Substitutions in a nanobody against D-dopachrome tautomerase

Target, D-dopachrome tautomerase from Clupeocephala: MVKGSSGPGLVLTVSAIGATDSAEKNKEHSAKIFNFLTSELQLHEDRIGIVFTALQPHQVGKKGTVMTFLM

Starting binder, numbered sequentially: QVQLVESGGGLVQAGGTLKLSCAASGSTDSISVMAWYRQAPGKQRELVASIFRGGAINYADSVKGRFTISKDNAENTLYLRMNSLKPEDTAVYYCKAFELSYDYEYSYWGQGTQVTVSS

Modelled complex:
């Protein structure tokens, strides 16, 4: 097994409130992220995957409460 | 603001081993990727190895099997262990850190550490 090609490819998880909740938004995010990873880190695009997760404020805990009450 | 300080470079005979360190300080919680780059005289800076916060690692073909990247999260220190060194590995080695988000990217460079491999 060659170290640089061993194991599964890179999978990124991107989660946000309000910014990752549509195909159109995520298409733009994916294009920018793929461009960065291939250009700056010279990763092969076939080894990159991205999982987008849409979060609501009530799903994010902070300071003993949820973001719904901190916003 | 993130500050990166490399150390561990030096002169070594071909076939030898060196371990580089990159101490990170400042607002390090947002750093999602750290990497080593190198620049040989008269050449462009090139990626050597990278490690993501989640542990995914990538190496340039020229160093696979010889170099190992790792990170000590407790010490906020990135390492590059270089085995079986060749004269072609002679370069200034730079540490780089990235803050990545869906809508922005920031990066920080270290000052570099010289590695010289004699034949």
């Amino acid at each position: 097994m060659v170290k640089g090609s061993s194991g599964p490819g890179l999978v990124l998880t991107v989660s946000a409130i309000g910014a990752t909740d549509s195909a159109e938004k995520n298409k733009e995010h994916s294009a920018k992220i793929f461009n960065f990873l291939t250009s700056e880190l010279q990763l092969h695009e076939d080894r990159i995957g991205i999982v987008f997760t849409a979060l609501q404020p009530h799903q994010v805990g902070k300071k003993g409460t949820v973001m719904t009450f901190l916003m | 603001q993130v500050q990166l300080v490399e150390s561990g470079g030096g002169l070594v005979q071909a076939g030898g081993t060196l371990k580089l360190s990159c101490a990170a300080s400042g607002s390090t919680d947002s750093i999602s990727v750290m990497a080593w780059y190198r620049q040989a005289p008269g050449k462009q800076r090139e990626l050597v190895a990278s490690i993501f916060r989640g542990g995914a690692i990538n190496y340039a073909d020229s160093v696979k099997g010889r170099f190992t990247i790792s990170k000590d999260n407790a010490e906020n220190t990135l390492y590059l262990r270089m085995n079986s060194l060749k004269p072609e590995d002679t370069a200034v080695y730079y540490c780089k850190a990235f803050e990545l988000s869906y809508d922005y990217e920031y990066s920080y460079w270290g000052q570099g550490t010289q590695v010289t491999v004699s034949s």

All structures and binding changes here are computed predictions, not measurements.

1. Binder Asn58 rests on target Leu43, Leu100 meets target Phe36, and Tyr59 has no steady contact. Is a mutant with Asn58 to Arg, Tyr59 to Leu and Leu100 to Tyr worth making? Probably not; binding is predicted to fall. No reliable pose emerges, perhaps because larger polar groups suit these hydrophobic contacts poorly. The starting binder remains the reference, the best design so far.

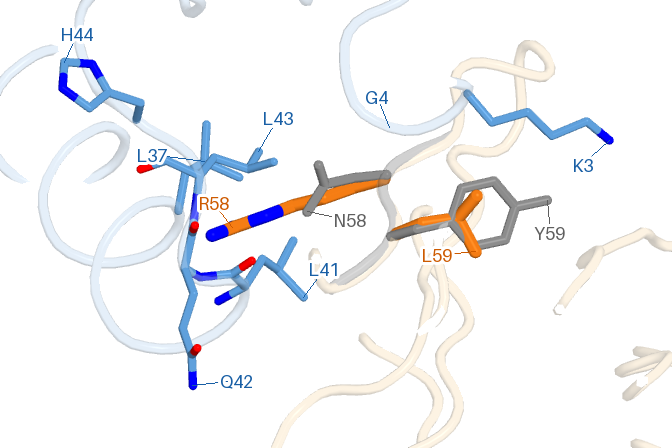
Asn58 to Arg and Tyr59 to Leu, overlaid on the reference pose near target Leu41 and Leu43, with old side chains gray, new ones orange and target residues blue. Throughout, dashed lines are the polar contacts of just the one model drawn; the text follows the consensus of the predictions, so the two can differ.

2. Binder Phe52 lies against target Leu10, Leu12, Leu37, Leu41 and Leu43. If we introduce Phe52 to Ile, Asn58 to Thr and Leu100 to Val, does binding go down? Yes, it is predicted to drop. The binder's placement becomes uncertain; isoleucine may be too small to span this leucine cluster.

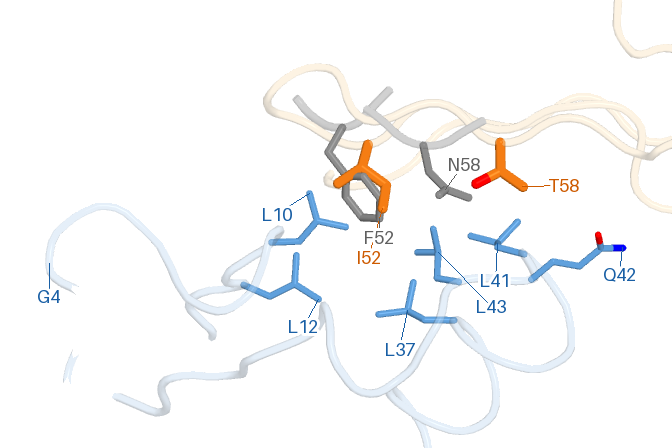
Phe52 to Ile and Asn58 to Thr near target Leu10, Leu37 and Leu43.

3. Binder Val33 touches target Leu41, and Glu105 touches target Phe36. Does combining Val33 to Ser with Glu105 to Thr reduce binding? Yes, it reduces predicted binding. No dependable structure results, but polar serine plausibly makes a poor partner for leucine.

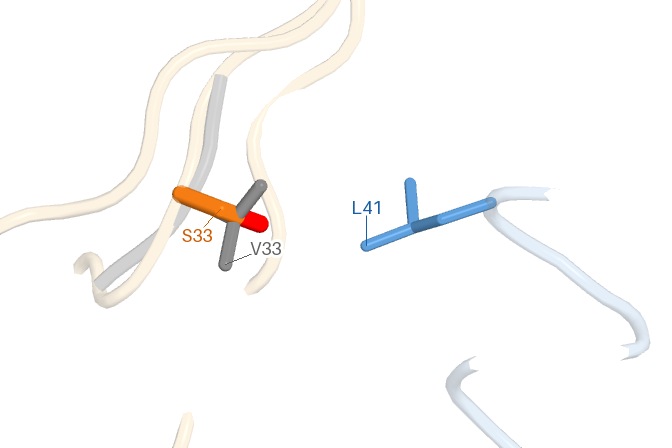
Val33 to Ser, overlaid on the reference pose beside target Leu41.

4. Binder Ala56 grazes target Leu10, while Ser32 has no steady partner. Is binding diminished with Ser32 to Asn, Ala56 to Phe and Glu105 to Trp? No; predicted binding is greatly enhanced, and this mutant becomes the reference. Phe56 covers target Gly9, Leu10 and Leu43, whereas Asn32 and Trp105 make no lasting contact. Burying the phenyl ring against leucines is the likeliest explanation, though that substitution is not tested alone.

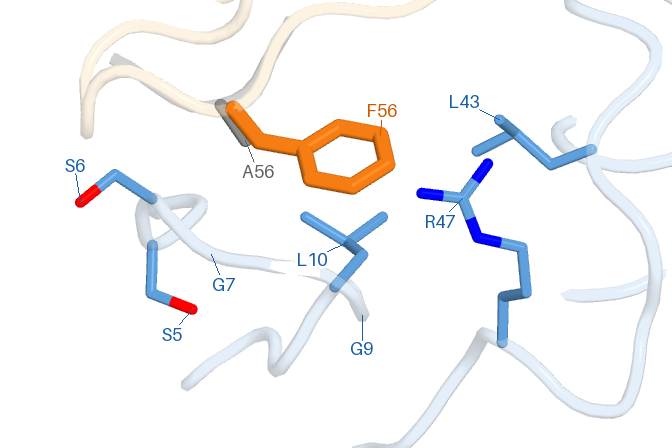
Ala56 to Phe near target Gly9, Leu10 and Leu43.

5. Binder Phe52 sits in the leucine cluster, and Lys96 forms a salt bridge with target Glu40. True or false: with Phe52 to Leu and Lys96 to Phe, binding falls short of the reference. True; it is predicted to be far weaker. No convincing pose remains, possibly reflecting the lost charge pair, the lost ring at 52, or both.

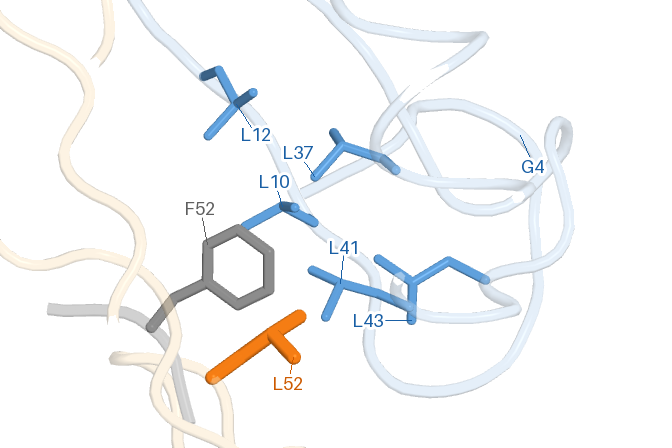
Phe52 to Leu near target Leu10, Leu37 and Leu41.

6. Neither Thr28 nor Gly54 of the binder steadily touches the target. Are Thr28 to Ile and Gly54 to Phe worth trying? Probably, yes. A gain in binding is predicted, and both enter the reference. Ile28 still has no partner, but Phe54 reaches target Leu10 and Leu12, while binder Phe52 releases target Leu12 and Leu43. Three rings may cover this patch better than two.

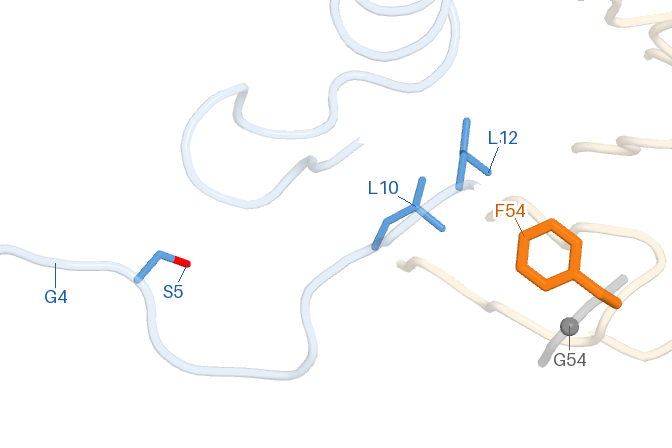
Gly54 to Phe near target Leu10 and Leu12.

7. Binder Phe56 covers target Gly9, Leu10 and Leu43; Phe98 meets target Phe36, Glu40 and Leu41. If we introduce Phe56 to Val, Phe98 to Val and Leu100 to Lys, does binding go down? Yes, a steep drop is predicted. The pose is unresolved, plausibly because two rings disappear and a charge replaces the leucine against target Phe36.

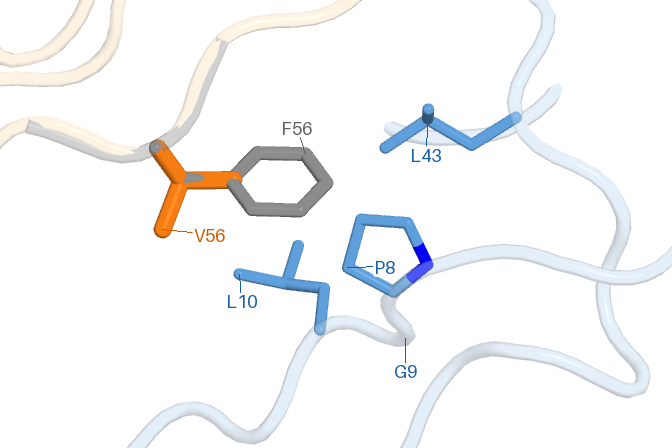
Phe56 to Val, overlaid on the reference pose near target Leu10 and Leu43.

8. Binder Asp103 brushes target His29 and Lys32, while Val33 and Lys96 hold target Leu41 and Glu40, respectively. Do Val33 to Pro, Lys96 to Arg and Asp103 to Tyr reduce binding? Yes, sharply, in the prediction. Arg96 keeps the salt bridge, but Pro33 hardly reaches target Leu41 and Tyr103 finds no partner. Binder Phe52 loses target Leu10, Phe54 loses target Leu12, and Tyr102 loses its backbone hydrogen bond to target His29, suggesting widespread loosening.

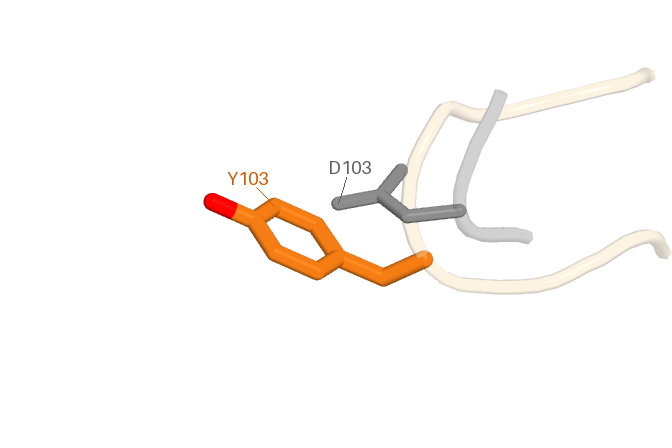
Asp103 to Tyr, with the reference overlaid on the mutant's pose and no target residue near enough to draw.

9. Binder Trp105 now lies against target Phe36 and Glu40, and Ser101 skims target Ile33. Is binding diminished with Val33 to Ile, Ser101 to Arg and Trp105 to Tyr? No; it is predicted to be enhanced, making this the reference. Binder Ile33 reaches target Phe36 as well as Leu41. Tyr105 keeps target Phe36 and hydrogen-bonds to target Glu40, while Arg101 remains marginal. The extra carbon at 33 and the hydroxyl at 105 may both help.

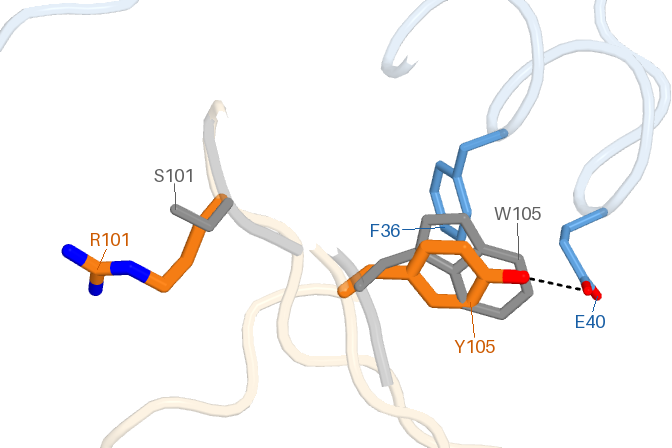
Trp105 to Tyr and Ser101 to Arg, with target Phe36 and Glu40.

10. Binder Tyr102 nestles among target Val14, Ala16, Ala19 and His29; Ser50 grazes target Leu41, and Asp103 grazes target Lys32. True or false: Ser50 to Thr, Tyr102 to Phe and Asp103 to Glu weaken binding. True, according to the model. Thr50 presses on target Leu41, Glu103 gains a hydrogen bond to target His29 and a salt bridge to target Lys32, and Phe102 trades target Ala16 for Thr20. Binder Asn58 switches its hydrogen bond from target Leu41's backbone to target Arg47, and target Glu40 packs against binder Tyr105 instead of Phe98. These mixed changes do not clearly explain the loss.

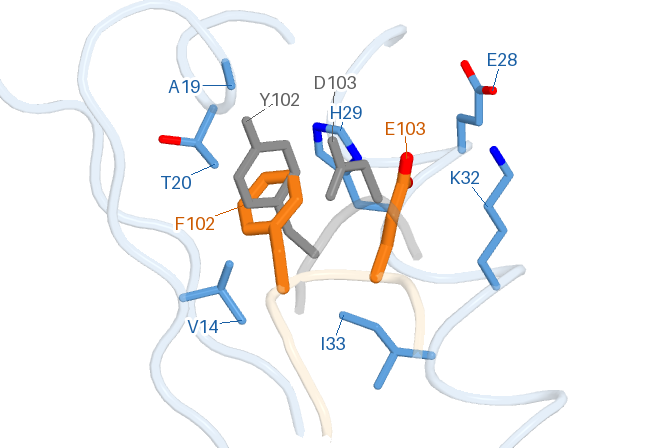
Tyr102 to Phe and Asp103 to Glu near target Val14, His29 and Lys32.

11. Binder Phe98 sits on the target's Phe36 to Leu41 stretch of helix, and Tyr102 by target Val14 and His29. Are Phe98 to Leu and Tyr102 to Gln worthwhile? Probably not; binding is predicted to fall heavily. The binder cannot be placed reliably, suggesting that one or both sites need a broad ring.

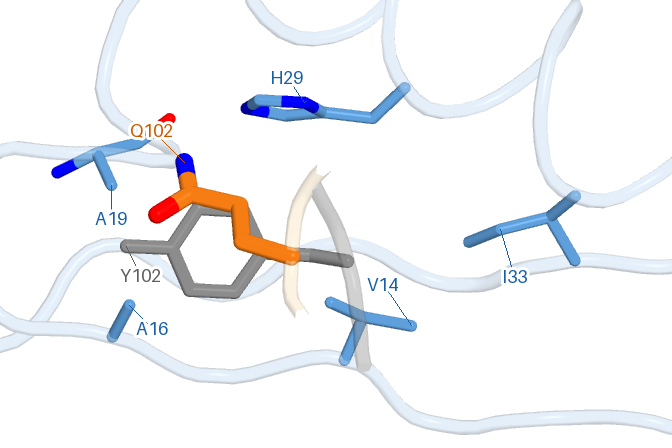
Tyr102 to Gln, overlaid on the reference pose near target Val14 and His29.

12. Binder Lys96 and Phe98 both contact target Glu40. If we introduce Lys96 to His and Phe98 to His, does binding go down? Yes, modelled binding drops greatly, with no settled pose. Histidine, mostly uncharged yet polar, probably replaces neither lysine's charge nor phenylalanine's hydrophobic face.

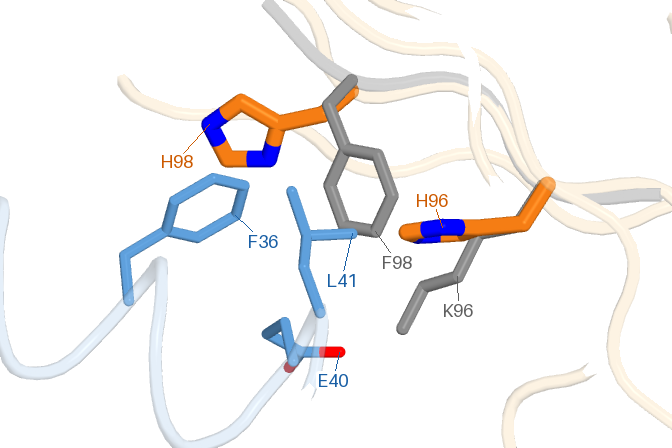
Lys96 to His and Phe98 to His, overlaid on the reference pose near target Phe36, Glu40 and Leu41.

13. Binder Ser50 borders target Leu41, Phe56 covers target Leu10 and Leu43, and Tyr102 fills the site around target Val14. Do Ser50 to Asp, Phe56 to Ser and Tyr102 to Asp reduce binding? Yes, a large reduction is predicted. No trustworthy pose is found; removing two rings and putting charges against nonpolar surfaces are both likely costs.

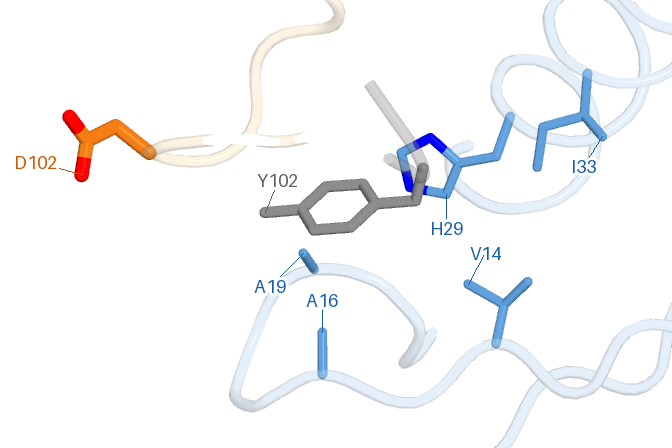
Tyr102 to Asp, overlaid on the reference pose near target Val14, Ala19 and His29.

14. Binder Phe56 engages target Leu10 and Leu43, and Lys96 pairs with target Glu40. Is binding diminished with Phe56 to Met and Lys96 to Arg? Yes, it is predicted to be. Both replacements keep the same partners, so the contacts leave this unexplained, although flexible methionine may pack less snugly than a ring.

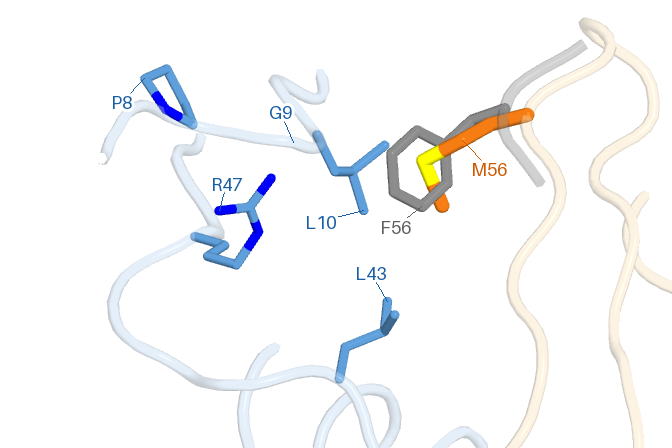
Phe56 to Met near target Leu10 and Leu43.

15. Binder Ile33 and Tyr105 share target Phe36, and Phe54 covers target Leu10 and Leu12. True or false: with Ile33 to Val, Phe54 to Asn and Tyr105 to Asn, the binder no longer matches the reference. True; it is expected to bind less well. Val33 loses target Phe36, both asparagines make only glancing contacts, and the hydrogen bonds from binder positions 102 and 105 disappear. Binder Phe52 regains target Leu12 and Leu43, apparently too little to compensate.

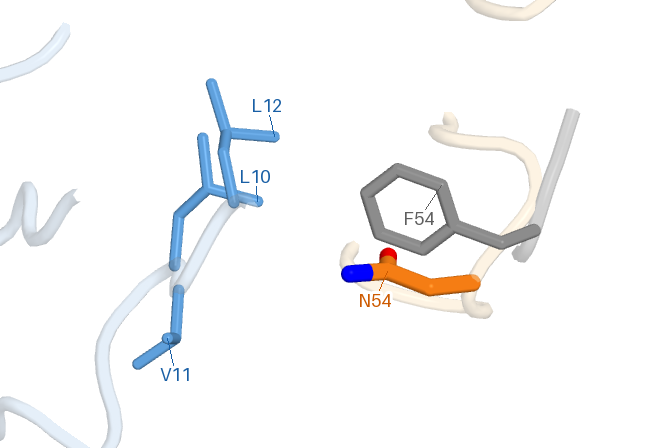
Phe54 to Asn near target Leu10, Val11 and Leu12.

16. Binder Leu100 and Tyr105 touch target Phe36, and the tyrosine hydrogen-bonds to target Glu40. Are Leu100 to Phe and Tyr105 to Phe worth it? Probably not; weaker binding is predicted. Phe100 adds target Leu12 and Ile33, but Phe105 lacks the bonding hydroxyl, and binder Tyr102 loses its backbone bond to target His29. Those bonds may outweigh the added packing.

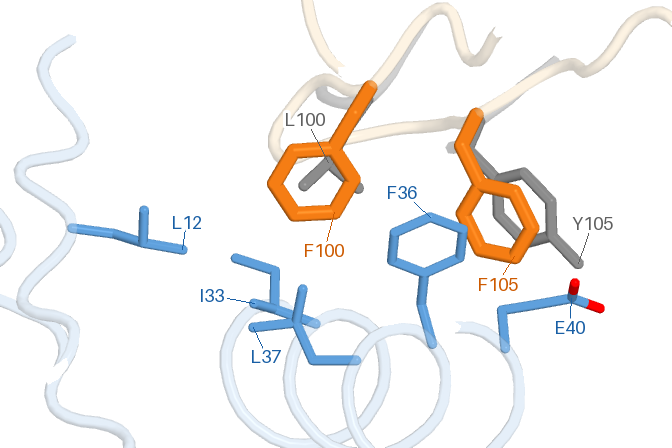
Leu100 to Phe and Tyr105 to Phe near target Leu12, Ile33, Phe36 and Glu40.

17. Binder Phe98 and Leu100 share target Phe36, while Tyr102 lies by target Val14 and His29. If we introduce Phe98 to Lys, Leu100 to Tyr and Tyr102 to Leu, does binding go down? Yes, predicted binding plunges. No clear pose survives, perhaps because lysine brings charge to a largely hydrophobic site and position 102 loses its ring.

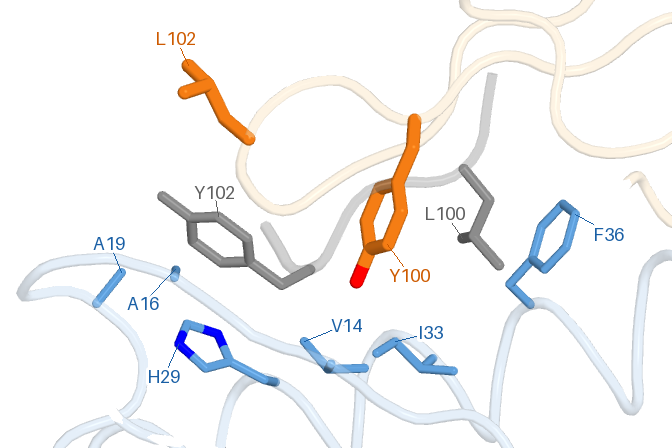
Tyr102 to Leu and Leu100 to Tyr, overlaid on the reference pose near target His29 and Phe36.

18. Binder Ile33 spans target Phe36 and Leu41, and Phe54 and Phe56 share target Leu10. Do Ile33 to Val, Phe54 to Gly and Phe56 to Val reduce binding? Yes, a reduction is computed. Val33 keeps only target Leu41, Val56 only target Leu10, and Gly54 nothing steady. Less hydrophobic surface is probably buried, even though binder Phe52 picks up target Leu12 and Tyr105 packs against target Glu40.

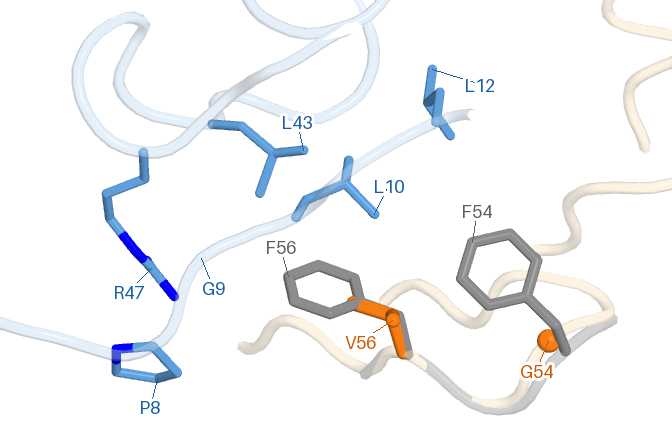
Phe56 to Val and Phe54 to Gly near target Leu10, Leu12 and Leu43.

19. Binder Asn32 has no steady partner, while Phe54 and Phe56 together cover target Leu10, Leu12 and Leu43. Is binding diminished with Asn32 to Asp, Phe54 to Gly and Phe56 to Ala? Yes, greatly, in the model. Asp32 and Gly54 make no stable contact, Ala56 merely brushes target Leu10, and binder Tyr102 loses target Val14. The larger loss than in mutant 18 fits a need for bulk at 56, though the two mutants also differ elsewhere.

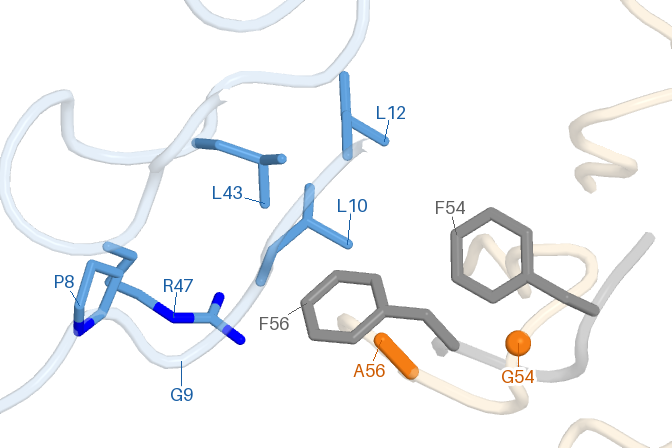
Phe56 to Ala and Phe54 to Gly near target Leu10, Leu12 and Leu43.

Mutant 9 is the best design overall, predicted to bind far better than the start, with moderate confidence in its modelled interface.

Its sequence: QVQLVESGGGLVQAGGTLKLSCAASGSIDSINIMAWYRQAPGKQRELVASIFRFGFINYADSVKGRFTISKDNAENTLYLRMNSLKPEDTAVYYCKAFELRYDYYYSYWGQGTQVTVSS

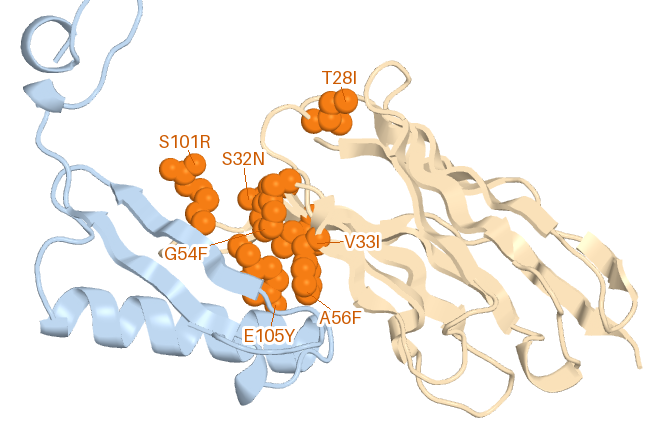
The final complex, with the target pale blue, the binder pale orange and side chains that differ from the start as orange spheres.

Because every mutant combines substitutions, preferences at single positions are inferences. The predictions favor phenylalanines at binder positions 52, 54 and 56 over the target's leucine cluster. Along the target helix bearing Phe36 and Leu41, they favor hydrophobic binder residues Ile33, Phe98 and Leu100. Target Glu40 is best served by a salt bridge from Lys96 and a hydrogen bond from Tyr105, and the site around target Val14 and His29 by Tyr102. They disfavor shrinking these rings, placing charged or small polar groups on the hydrophobic patches, and giving up hydrogen bonds for extra bulk.